The binder covers a broad surface of SsrA-binding protein from Halothermothrix orenii: strands bearing hydrophobic side chains, the polar loops around them, and a long, highly charged helix near the C-terminus. It is a minibinder of 78 residues with four helices.

Target sequence: MGQDNIKVIARNKKARHDFFIEETYESGIILRGTEIKSVREGRVNLKDSFALVENGEVFLYNMHISPYKQGNRYNHDPGRKRKLLLHKSEIRKLIGKTKQRGYSLVPLSIYLKNNLAKIELALAKGKKKYDKRQEIAKKTAEREIRRAFKERQRY

Starting binder: DDGEDSPSAKRLIRAFAKVLRRRLRRDPRLSRRDRRAIRAVLRLYESGPLDFPFMVSAMQYFLQRFPGLERQFYRAAQ

Predicted starting complex, target first:
Amino acid sequence: MGQDNIKVIARNKKARHDFFIEETYESGIILRGTEIKSVREGRVNLKDSFALVENGEVFLYNMHISPYKQGNRYNHDPGRKRKLLLHKSEIRKLIGKTKQRGYSLVPLSIYLKNNLAKIELALAKGKKKYDKRQEIAKKTAEREIRRAFKERQRY
Amino acid sequence: DDGEDSPSAKRLIRAFAKVLRRRLRRDPRLSRRDRRAIRAVLRLYESGPLDFPFMVSAMQYFLQRFPGLERQFYRAAQ
Repeated sequence: MGQDNIKVIARNKKARHDFFIEETYESGIILRGTEIKSVREGRVNLKDSFALVENGEVFLYNMHISPYKQGNRYNHDPGRKRKLLLHKSEIRKLIGKTKQRGYSLVPLSIYLKNNLAKIELALAKGKKKYDKRQEIAKKTAEREIRRAFKERQRY
Repeated sequence: DDGEDSPSAKRLIRAFAKVLRRRLRRDPRLSRRDRRAIRAVLRLYESGPLDFPFMVSAMQYFLQRFPGLERQFYRAAQ
């Protein structure tokens, strides 16, 4: 049995309250320049981040990494989208799953494994919130997406 | 954390809604079902507090449904 050094850097506490988690995946992440240094210092925030499948690749949005302390005006956008690294078979599975109504991809944590940054990526469904003002609008949106999906299958 | 959606998340969702409104107005090739789905999602977005989990799932659906939408979304989100 391999012994991996794993250090959790940050957790997405809000995601565990907002979503039912169906499956999780270990994902790599492409970082620029000194971003890994900020991550190692814990200067990262996963709140309200999410991932999207785009053209057969997976991108993480709204994960904020604070600029490293070089004091430089050429800082990149802290919340820029970042490519996630998953096996092709995993991406194919996620494509199929996210076509189903209500599924989302959300990060639950970022950690170091053998000194490499990894994302714990969840396949998840949003929990129901009973807001009476919005209940009809939400049911209608769910129905129309389902009907649009079924129409595509026929054609 | 107080559970309130972050301002940056709200901006991203607003950018996506803008992209959907533009497509609804300007794409004559949308099917009737696609138009209804877009209108329904926009109505939900406009109706009250942001339903972040639902909007993320809707973004995923439409990005897979409409090739090229991701570029429009990325530009609108900048």

All structures and outcomes here are computed, and none comes from a binding measurement. Each mutant is made from, and compared with, the working design, the best binder up to that point.

## Mutant 1: Y61R + E70A

Problem: Binder Tyr61, in helix 3, rests on target Ile145 and Phe149. Binder Glu70, in helix 4, touches target Glu54 and hydrogen-bonds to Asn55. What do arginine and alanine do here?

Solution: The predicted effect is neutral, and the starting design stays. Arg61 forms salt bridges with target Glu142 and Glu151 but leaves Phe149, while Ala70 loses the hydrogen bond. Gains and losses may cancel.

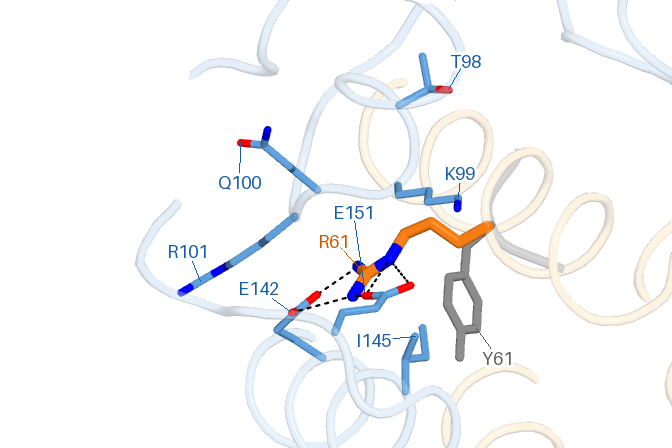
Y61R near target Glu142, Ile145 and Glu151, with the old side chain gray, the new one orange and target residues blue. In every panel, a dashed line is a polar contact in that particular model; the text counts only contacts that most of the models share.

## Mutant 2: G3Q + V56W

Problem: Binder Gly3, in the N-terminal loop, grazes target Lys14, and Val56 in helix 3 lies against target Phe50. How do larger side chains fare?

Solution: The mutant scores far below the working design, and the calculation cannot place it reliably on the target. Tryptophan may be too bulky for valine's space, though neither substitution is tested alone.

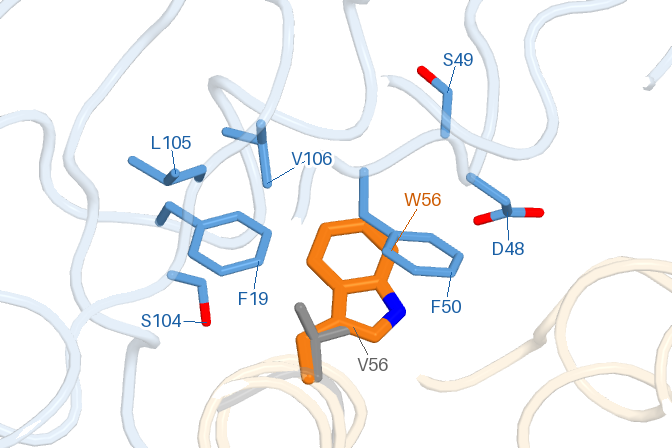
V56W beside target Phe19, Phe50 and Ser104.

## Mutant 3: F54Y + Y61R

Problem: In binder helix 3, Phe54 contacts target Lys138, Ala141 and Glu142, while Tyr61 meets target Ile145 and Phe149. What follows from adding a hydroxyl and a positive charge?

Solution: Predicted binding is slightly weaker. Tyr54 hydrogen-bonds to target Glu142 but leaves Ala141, and Arg61 again pairs with both target glutamates. The hydroxyl may disturb a snug nonpolar fit, although its effect is not isolated.

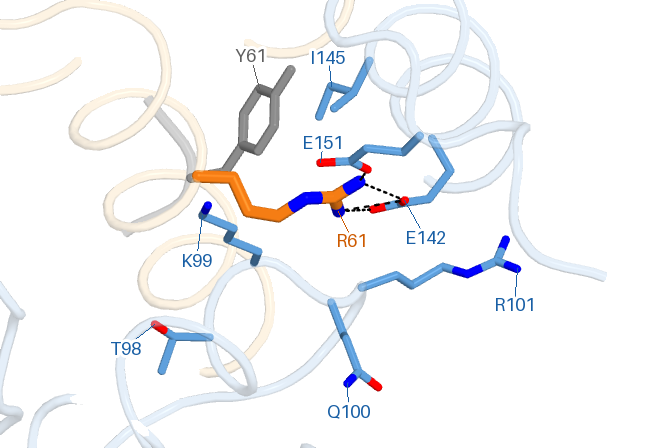
Y61R with target Arg101, Glu142 and Glu151.

## Mutant 4: P49E

Problem: Binder Pro49, in the loop before helix 3, makes a backbone hydrogen bond to target Gln134. What happens with glutamate?

Solution: The predicted effect is positive, and P49E enters the working design. Glu49 keeps the bond and also lies against Gln134, while binder Asp51 gains a salt bridge to target Lys129. Removing proline's rigid ring may let the loop settle better, outweighing some lost contacts near the binder's N-terminus.

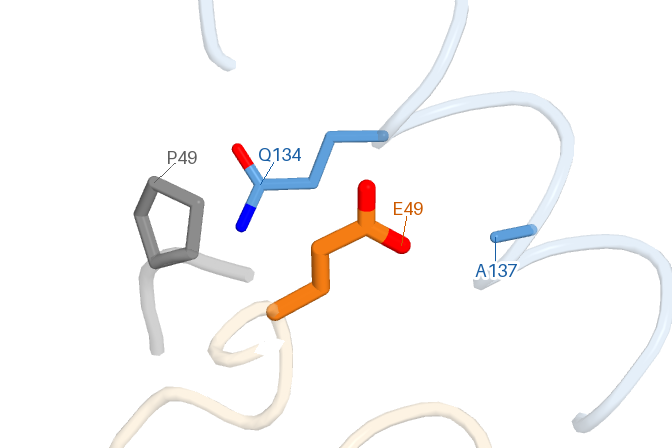
P49E near target Gln134 and Ala137, with the old binder laid onto the new pose.

## Mutant 5: S8Y + M59E

Problem: Binder Ser8, in helix 1, hydrogen-bonds to target Asp48. Met59, in helix 3, covers target Phe50 and Leu52. How do tyrosine and glutamate compare?

Solution: The pair is strongly disfavored by the calculation, which finds no dependable bound arrangement. Burying a carboxylate against hydrophobic residues is a likely cause, since it must shed water without gaining a partner. The larger Tyr8 could also interfere.

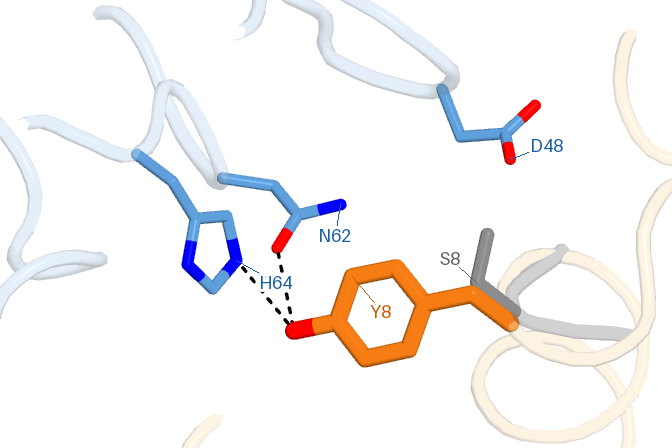
S8Y beside target Asp48, Asn62 and His64.

## Mutant 6: F52W + Q78K

Problem: Binder Phe52, in helix 3, sits against target Phe19, Asp48 and Phe50. The binder's terminal Gln78 hydrogen-bonds to target Asp77. What do a bigger ring and a lysine bring?

Solution: This is a much poorer predicted binder. Trp52 keeps the same neighbors and Lys78 forms a salt bridge with Asp77, so local contacts do not explain the drop. The larger ring might displace the preceding loop, where binder Glu49 loses its backbone hydrogen bond.

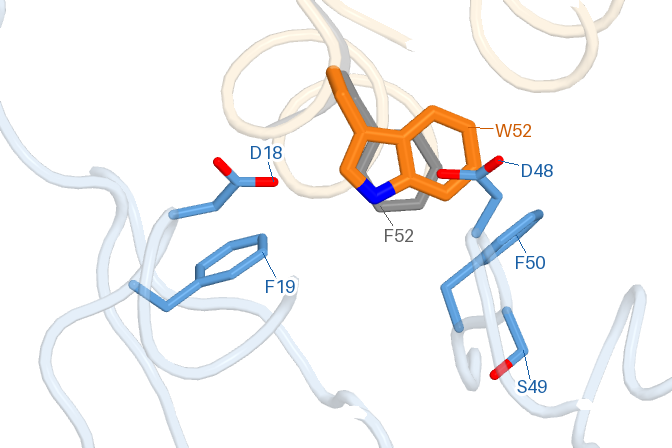
F52W among target Phe19, Asp48 and Phe50.

## Mutant 7: F54S + Q78R

Problem: Binder Phe54 lies on target Lys138, Ala141 and Glu142, and Gln78 bonds to target Asp77. What is the effect of serine and arginine?

Solution: Predicted binding is far weaker. Ser54 only brushes target Glu142, and binder helix 2 loses contacts with the target's long helix. Arg78 pairs with Asp77. The missing ring probably leaves a gap, though a cost from positive charge at binder position 78 cannot be excluded.

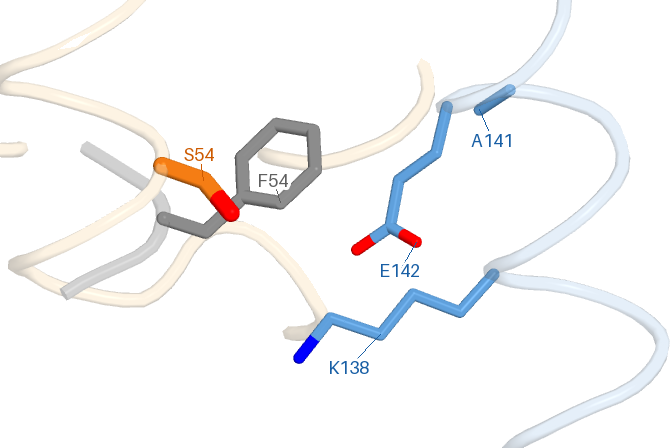
F54S facing target Lys138, Ala141 and Glu142.

## Mutant 8: E70A + Y74E

Problem: In binder helix 4, Glu70 sits against the similarly charged target Glu54, while Tyr74 hydrogen-bonds to target Asp77 and touches Arg80. What does moving the negative charge one turn along do?

Solution: The mutant scores above the working design, and both substitutions are kept. Glu74 forms a salt bridge with target Lys81 and contacts target Tyr61, while Ala70 removes the like-charge pairing. Better charge matching is the likely reason, but the two contributions cannot be separated.

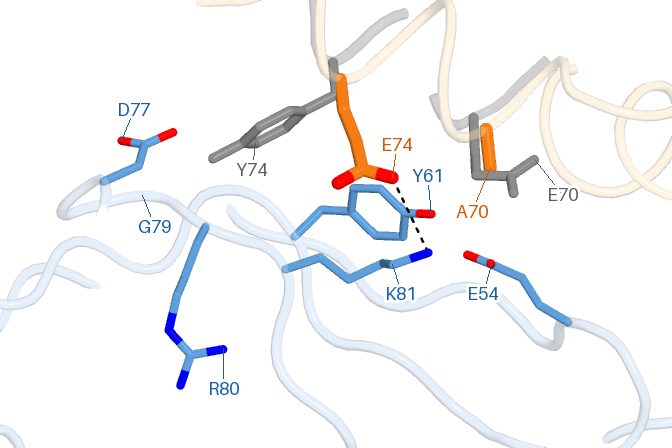
E70A + Y74E near target Glu54, Tyr61 and Lys81.

## Mutant 9: Y61R + L63S

Problem: Binder Tyr61 now touches target Lys99 and Ile145 and hydrogen-bonds to the Lys99 backbone. Leu63, also in helix 3, contacts target Leu52 and Glu54. How do arginine and serine fare?

Solution: Predicted binding is slightly stronger, and both are carried forward. Arg61 bridges to target Glu142 and Glu151 and lies along Arg101, Ile145 and Phe149. Ser63 makes no lasting contact. The same salt bridges bring no net gain in mutants 1 and 3, so any benefit probably depends on the accompanying residues.

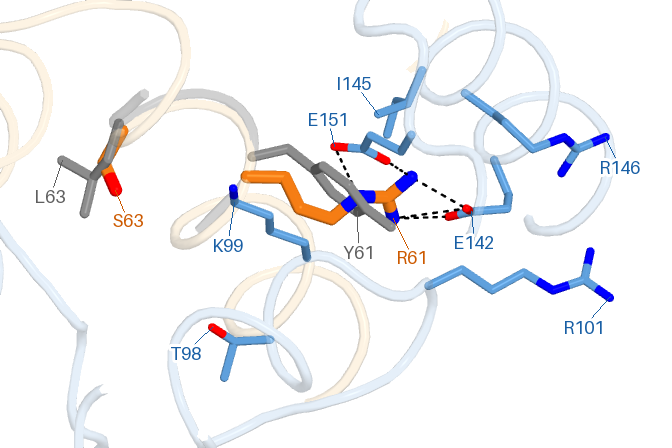
Y61R + L63S with target Arg101, Glu142, Ile145 and Glu151.

## Mutant 10: Q60M

Problem: Binder Gln60, in helix 3, contacts target Leu52, Val53 and Thr98 and hydrogen-bonds to the Val53 backbone. What does nonpolar methionine do?

Solution: It scores about level with the working design and is not adopted. Met60 keeps those neighbors and reaches target Leu105. Extra hydrophobic contact plausibly offsets the lost hydrogen bond.

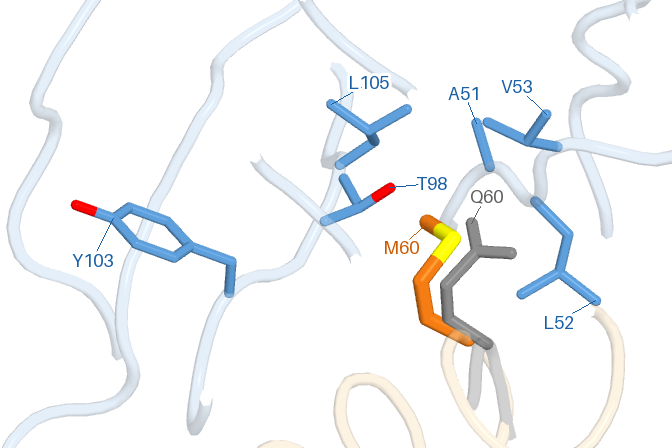
Q60M among target Leu52, Val53, Thr98 and Leu105.

## Mutant 11: Q60K

Problem: The same binder Gln60, lodged against target Leu52, Val53 and Thr98, becomes lysine. What is the result?

Solution: The predicted effect is strongly negative. Lys60 leaves target Leu52 and Val53 and bonds to the backbones of Thr98, Gln100 and Tyr103. Since glutamine and methionine both fit, the likely difficulty is a charge in a partly hydrophobic site.

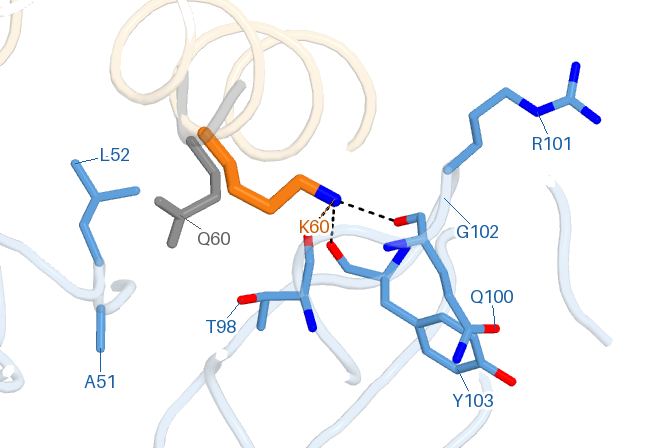
Q60K near target Thr98, Gln100 and Tyr103.

## Mutant 12: F54R + M55W

Problem: Binder Phe54 now rests on target Lys138 and Ile145, and its neighbor Met55 scarcely reaches target Phe50. What comes of arginine and tryptophan?

Solution: The mutant is a poorer predicted binder. It shifts on the target, with Arg54 bonding to the backbones of target Lys129 and Tyr130 and Trp55 lying on target Phe50. Losing the phenyl ring may loosen the hold on the long helix, though either substitution could drive the shift.

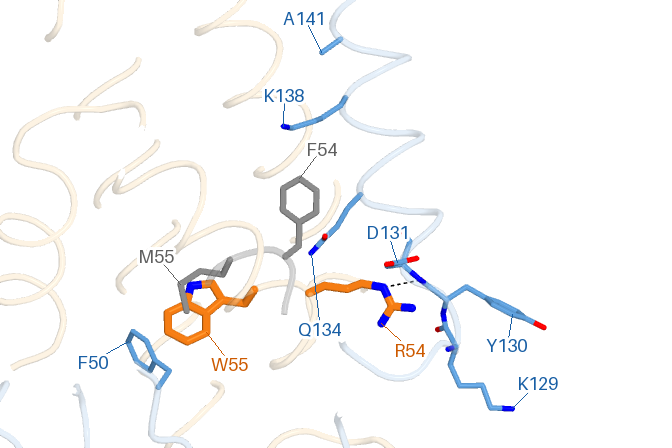
F54R + M55W with target Phe50, Lys129, Tyr130 and Gln134.

## Mutant 13: D34M + F52H

Problem: Binder Asp34, in helix 2, skims target Ala148 and Phe149, while Phe52 lies against target Phe19, Asp48 and Phe50. How do methionine and histidine compare?

Solution: Together they score far below the working design. Met34 settles on target Ala148, Phe149 and Gln153, but His52 holds no consistent contact. A smaller, more polar ring probably suits the aromatic patch poorly, though it is not tested alone.

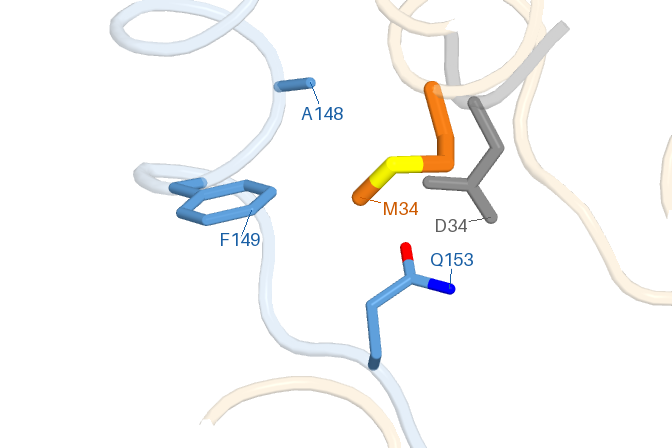
D34M beside target Ala148, Phe149 and Gln153.

## Mutant 14: G3D

Problem: Binder Gly3 now hydrogen-bonds through its backbone to target Lys129. What does an acidic side chain change?

Solution: Predicted binding is essentially unchanged, so glycine stays. Asp3 keeps the bond and leans on Lys129, but binder Asp51 loses its salt bridge to that lysine. One contact may simply replace another.

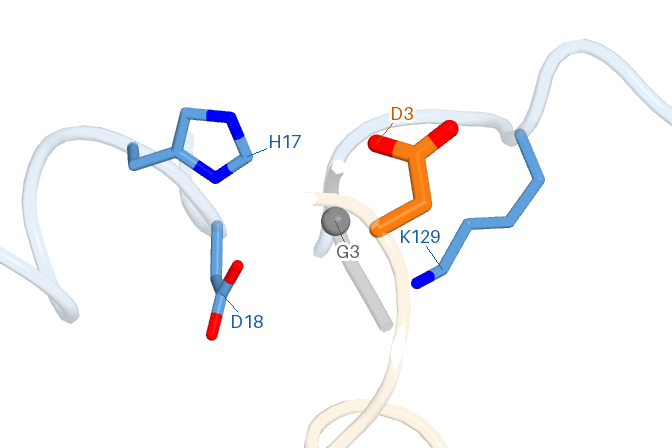
G3D near target His17, Asp18 and Lys129.

## Mutant 15: Q64E

Problem: Binder Gln64, in helix 3, now has only glancing contact with target Ile95, Thr98 and Lys99. How does glutamate fare?

Solution: The calculation has no clear preference, and glutamine remains. Glu64 touches Lys99 without forming a salt bridge, which may be why its charge adds little.

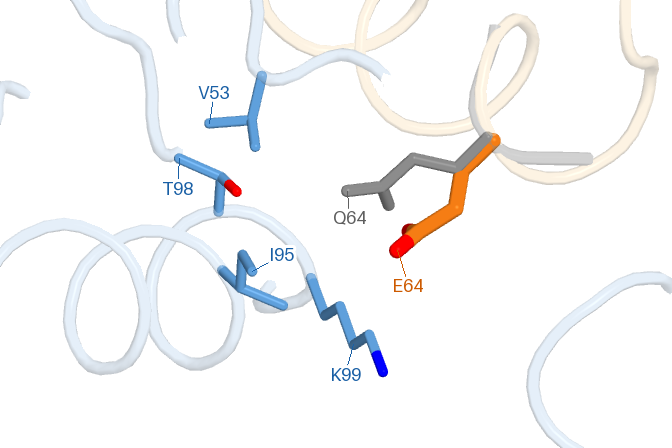
Q64E beside target Ile95, Thr98 and Lys99.

## Mutant 16: R33Y + S57A

Problem: Binder Arg33, in helix 2, touches target Ala148. Ser57, in helix 3, sits on target Gly102 and hydrogen-bonds to its backbone. What do tyrosine and alanine do?

Solution: The predicted effect is negligible, and neither is kept. Tyr33 adds contact with target Arg147. Ala57 stays on Gly102, and its backbone bonds to target Ser104, suggesting that the serine hydroxyl is dispensable.

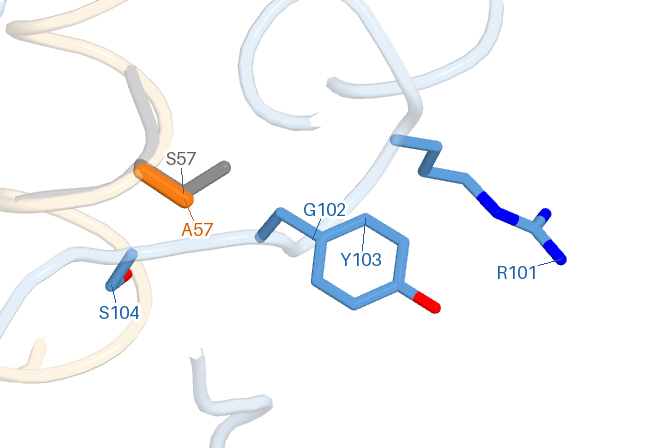
S57A next to target Gly102 and Ser104.

## Mutant 17: R33L + S57Q

Problem: Binder Arg33 and Ser57, on target Ala148 and Gly102 respectively, become leucine and glutamine. What follows?

Solution: The mutant scores about the same, leaving the working design in place. Leu33 contacts target Arg147, Ala148 and Glu151, and Gln57 hydrogen-bonds to target Glu142. Binder Asp51 and Arg61 each lose a salt bridge, perhaps offsetting these additions.

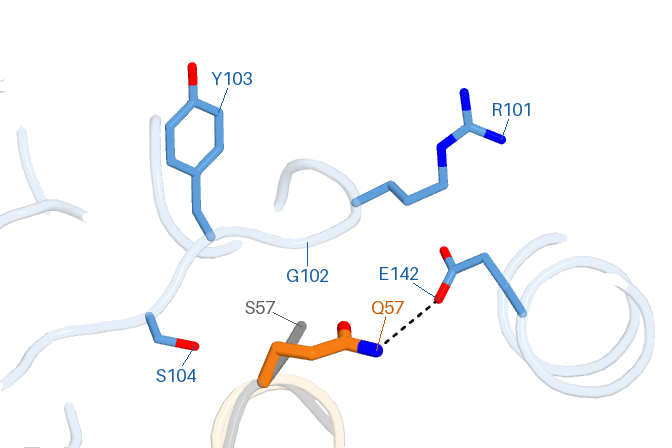
S57Q with target Gly102, Ser104 and Glu142.

## Mutant 18: G3F + P53T

Problem: The backbone of binder Gly3 bonds to target Lys129, and Pro53, early in helix 3, touches target Phe19. What is the effect of phenylalanine and threonine?

Solution: Predicted binding hardly moves, and neither is adopted. Phe3 keeps the backbone bond, which seems to need no particular side chain. Thr53 contacts target Phe19 and Gly126, apparently filling proline's role.

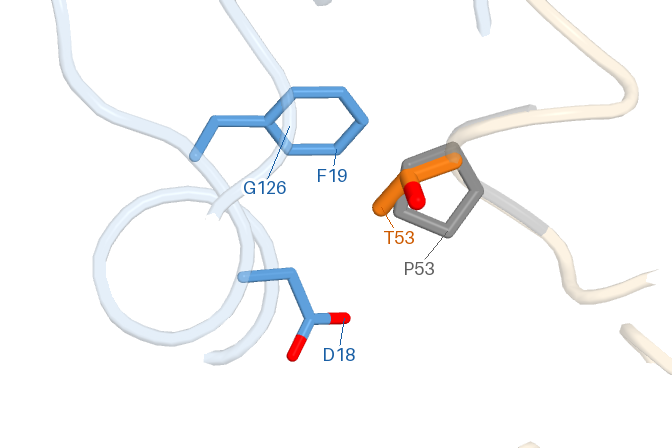
P53T near target Asp18, Phe19 and Gly126.

## The overall best design

Mutant 9 ranks highest. It carries P49E + Y61R + L63S + E70A + Y74E and is a far better predicted binder than the start, with a confidently modelled interface.

Final sequence: DDGEDSPSAKRLIRAFAKVLRRRLRRDPRLSRRDRRAIRAVLRLYESGELDFPFMVSAMQRFSQRFPGLARQFERAAQ

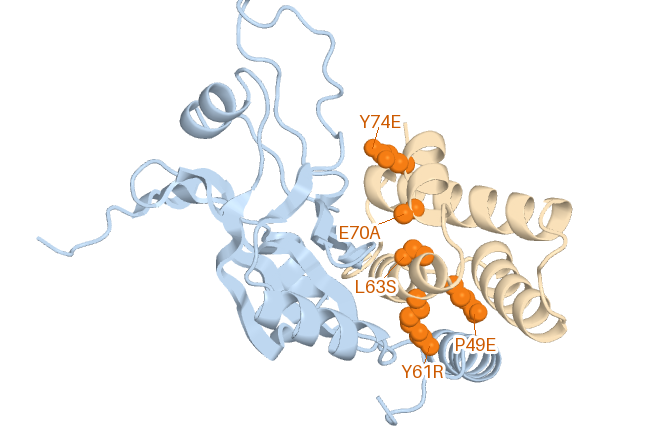
The whole final complex, with the target pale blue, the binder pale orange and side chains that differ from the start as orange spheres.

## What this target wants from a binder

The predictions favor a hydrophobic center on binder helix 3: Phe52 on target Phe19 and Phe50, Phe54 on target Lys138 and Ile145, compact Val56 on target Phe50, and Met59 on target Leu52. Every mutant altering one of these scores lower, although each also carries a second substitution. At binder position 60, uncharged glutamine and methionine do about equally well.

Around this center, the calculation favors glutamate over proline at binder position 49. It also favors combinations that match the target's charges: binder Ala70 beside target Glu54 with binder Glu74 near target Lys81 and, more tentatively, binder Arg61 near target Glu142 and Glu151, accompanied by binder Ser63. Binder positions 3, 33, 53, 57 and 64 accept some variation with little predicted change.

The predictions argue against lysine at binder position 60 and, less directly, against replacing either central phenylalanine, adding bulk at 56 or putting a negative charge at 59. New polar contacts elsewhere do not appear to make up for disturbing that center.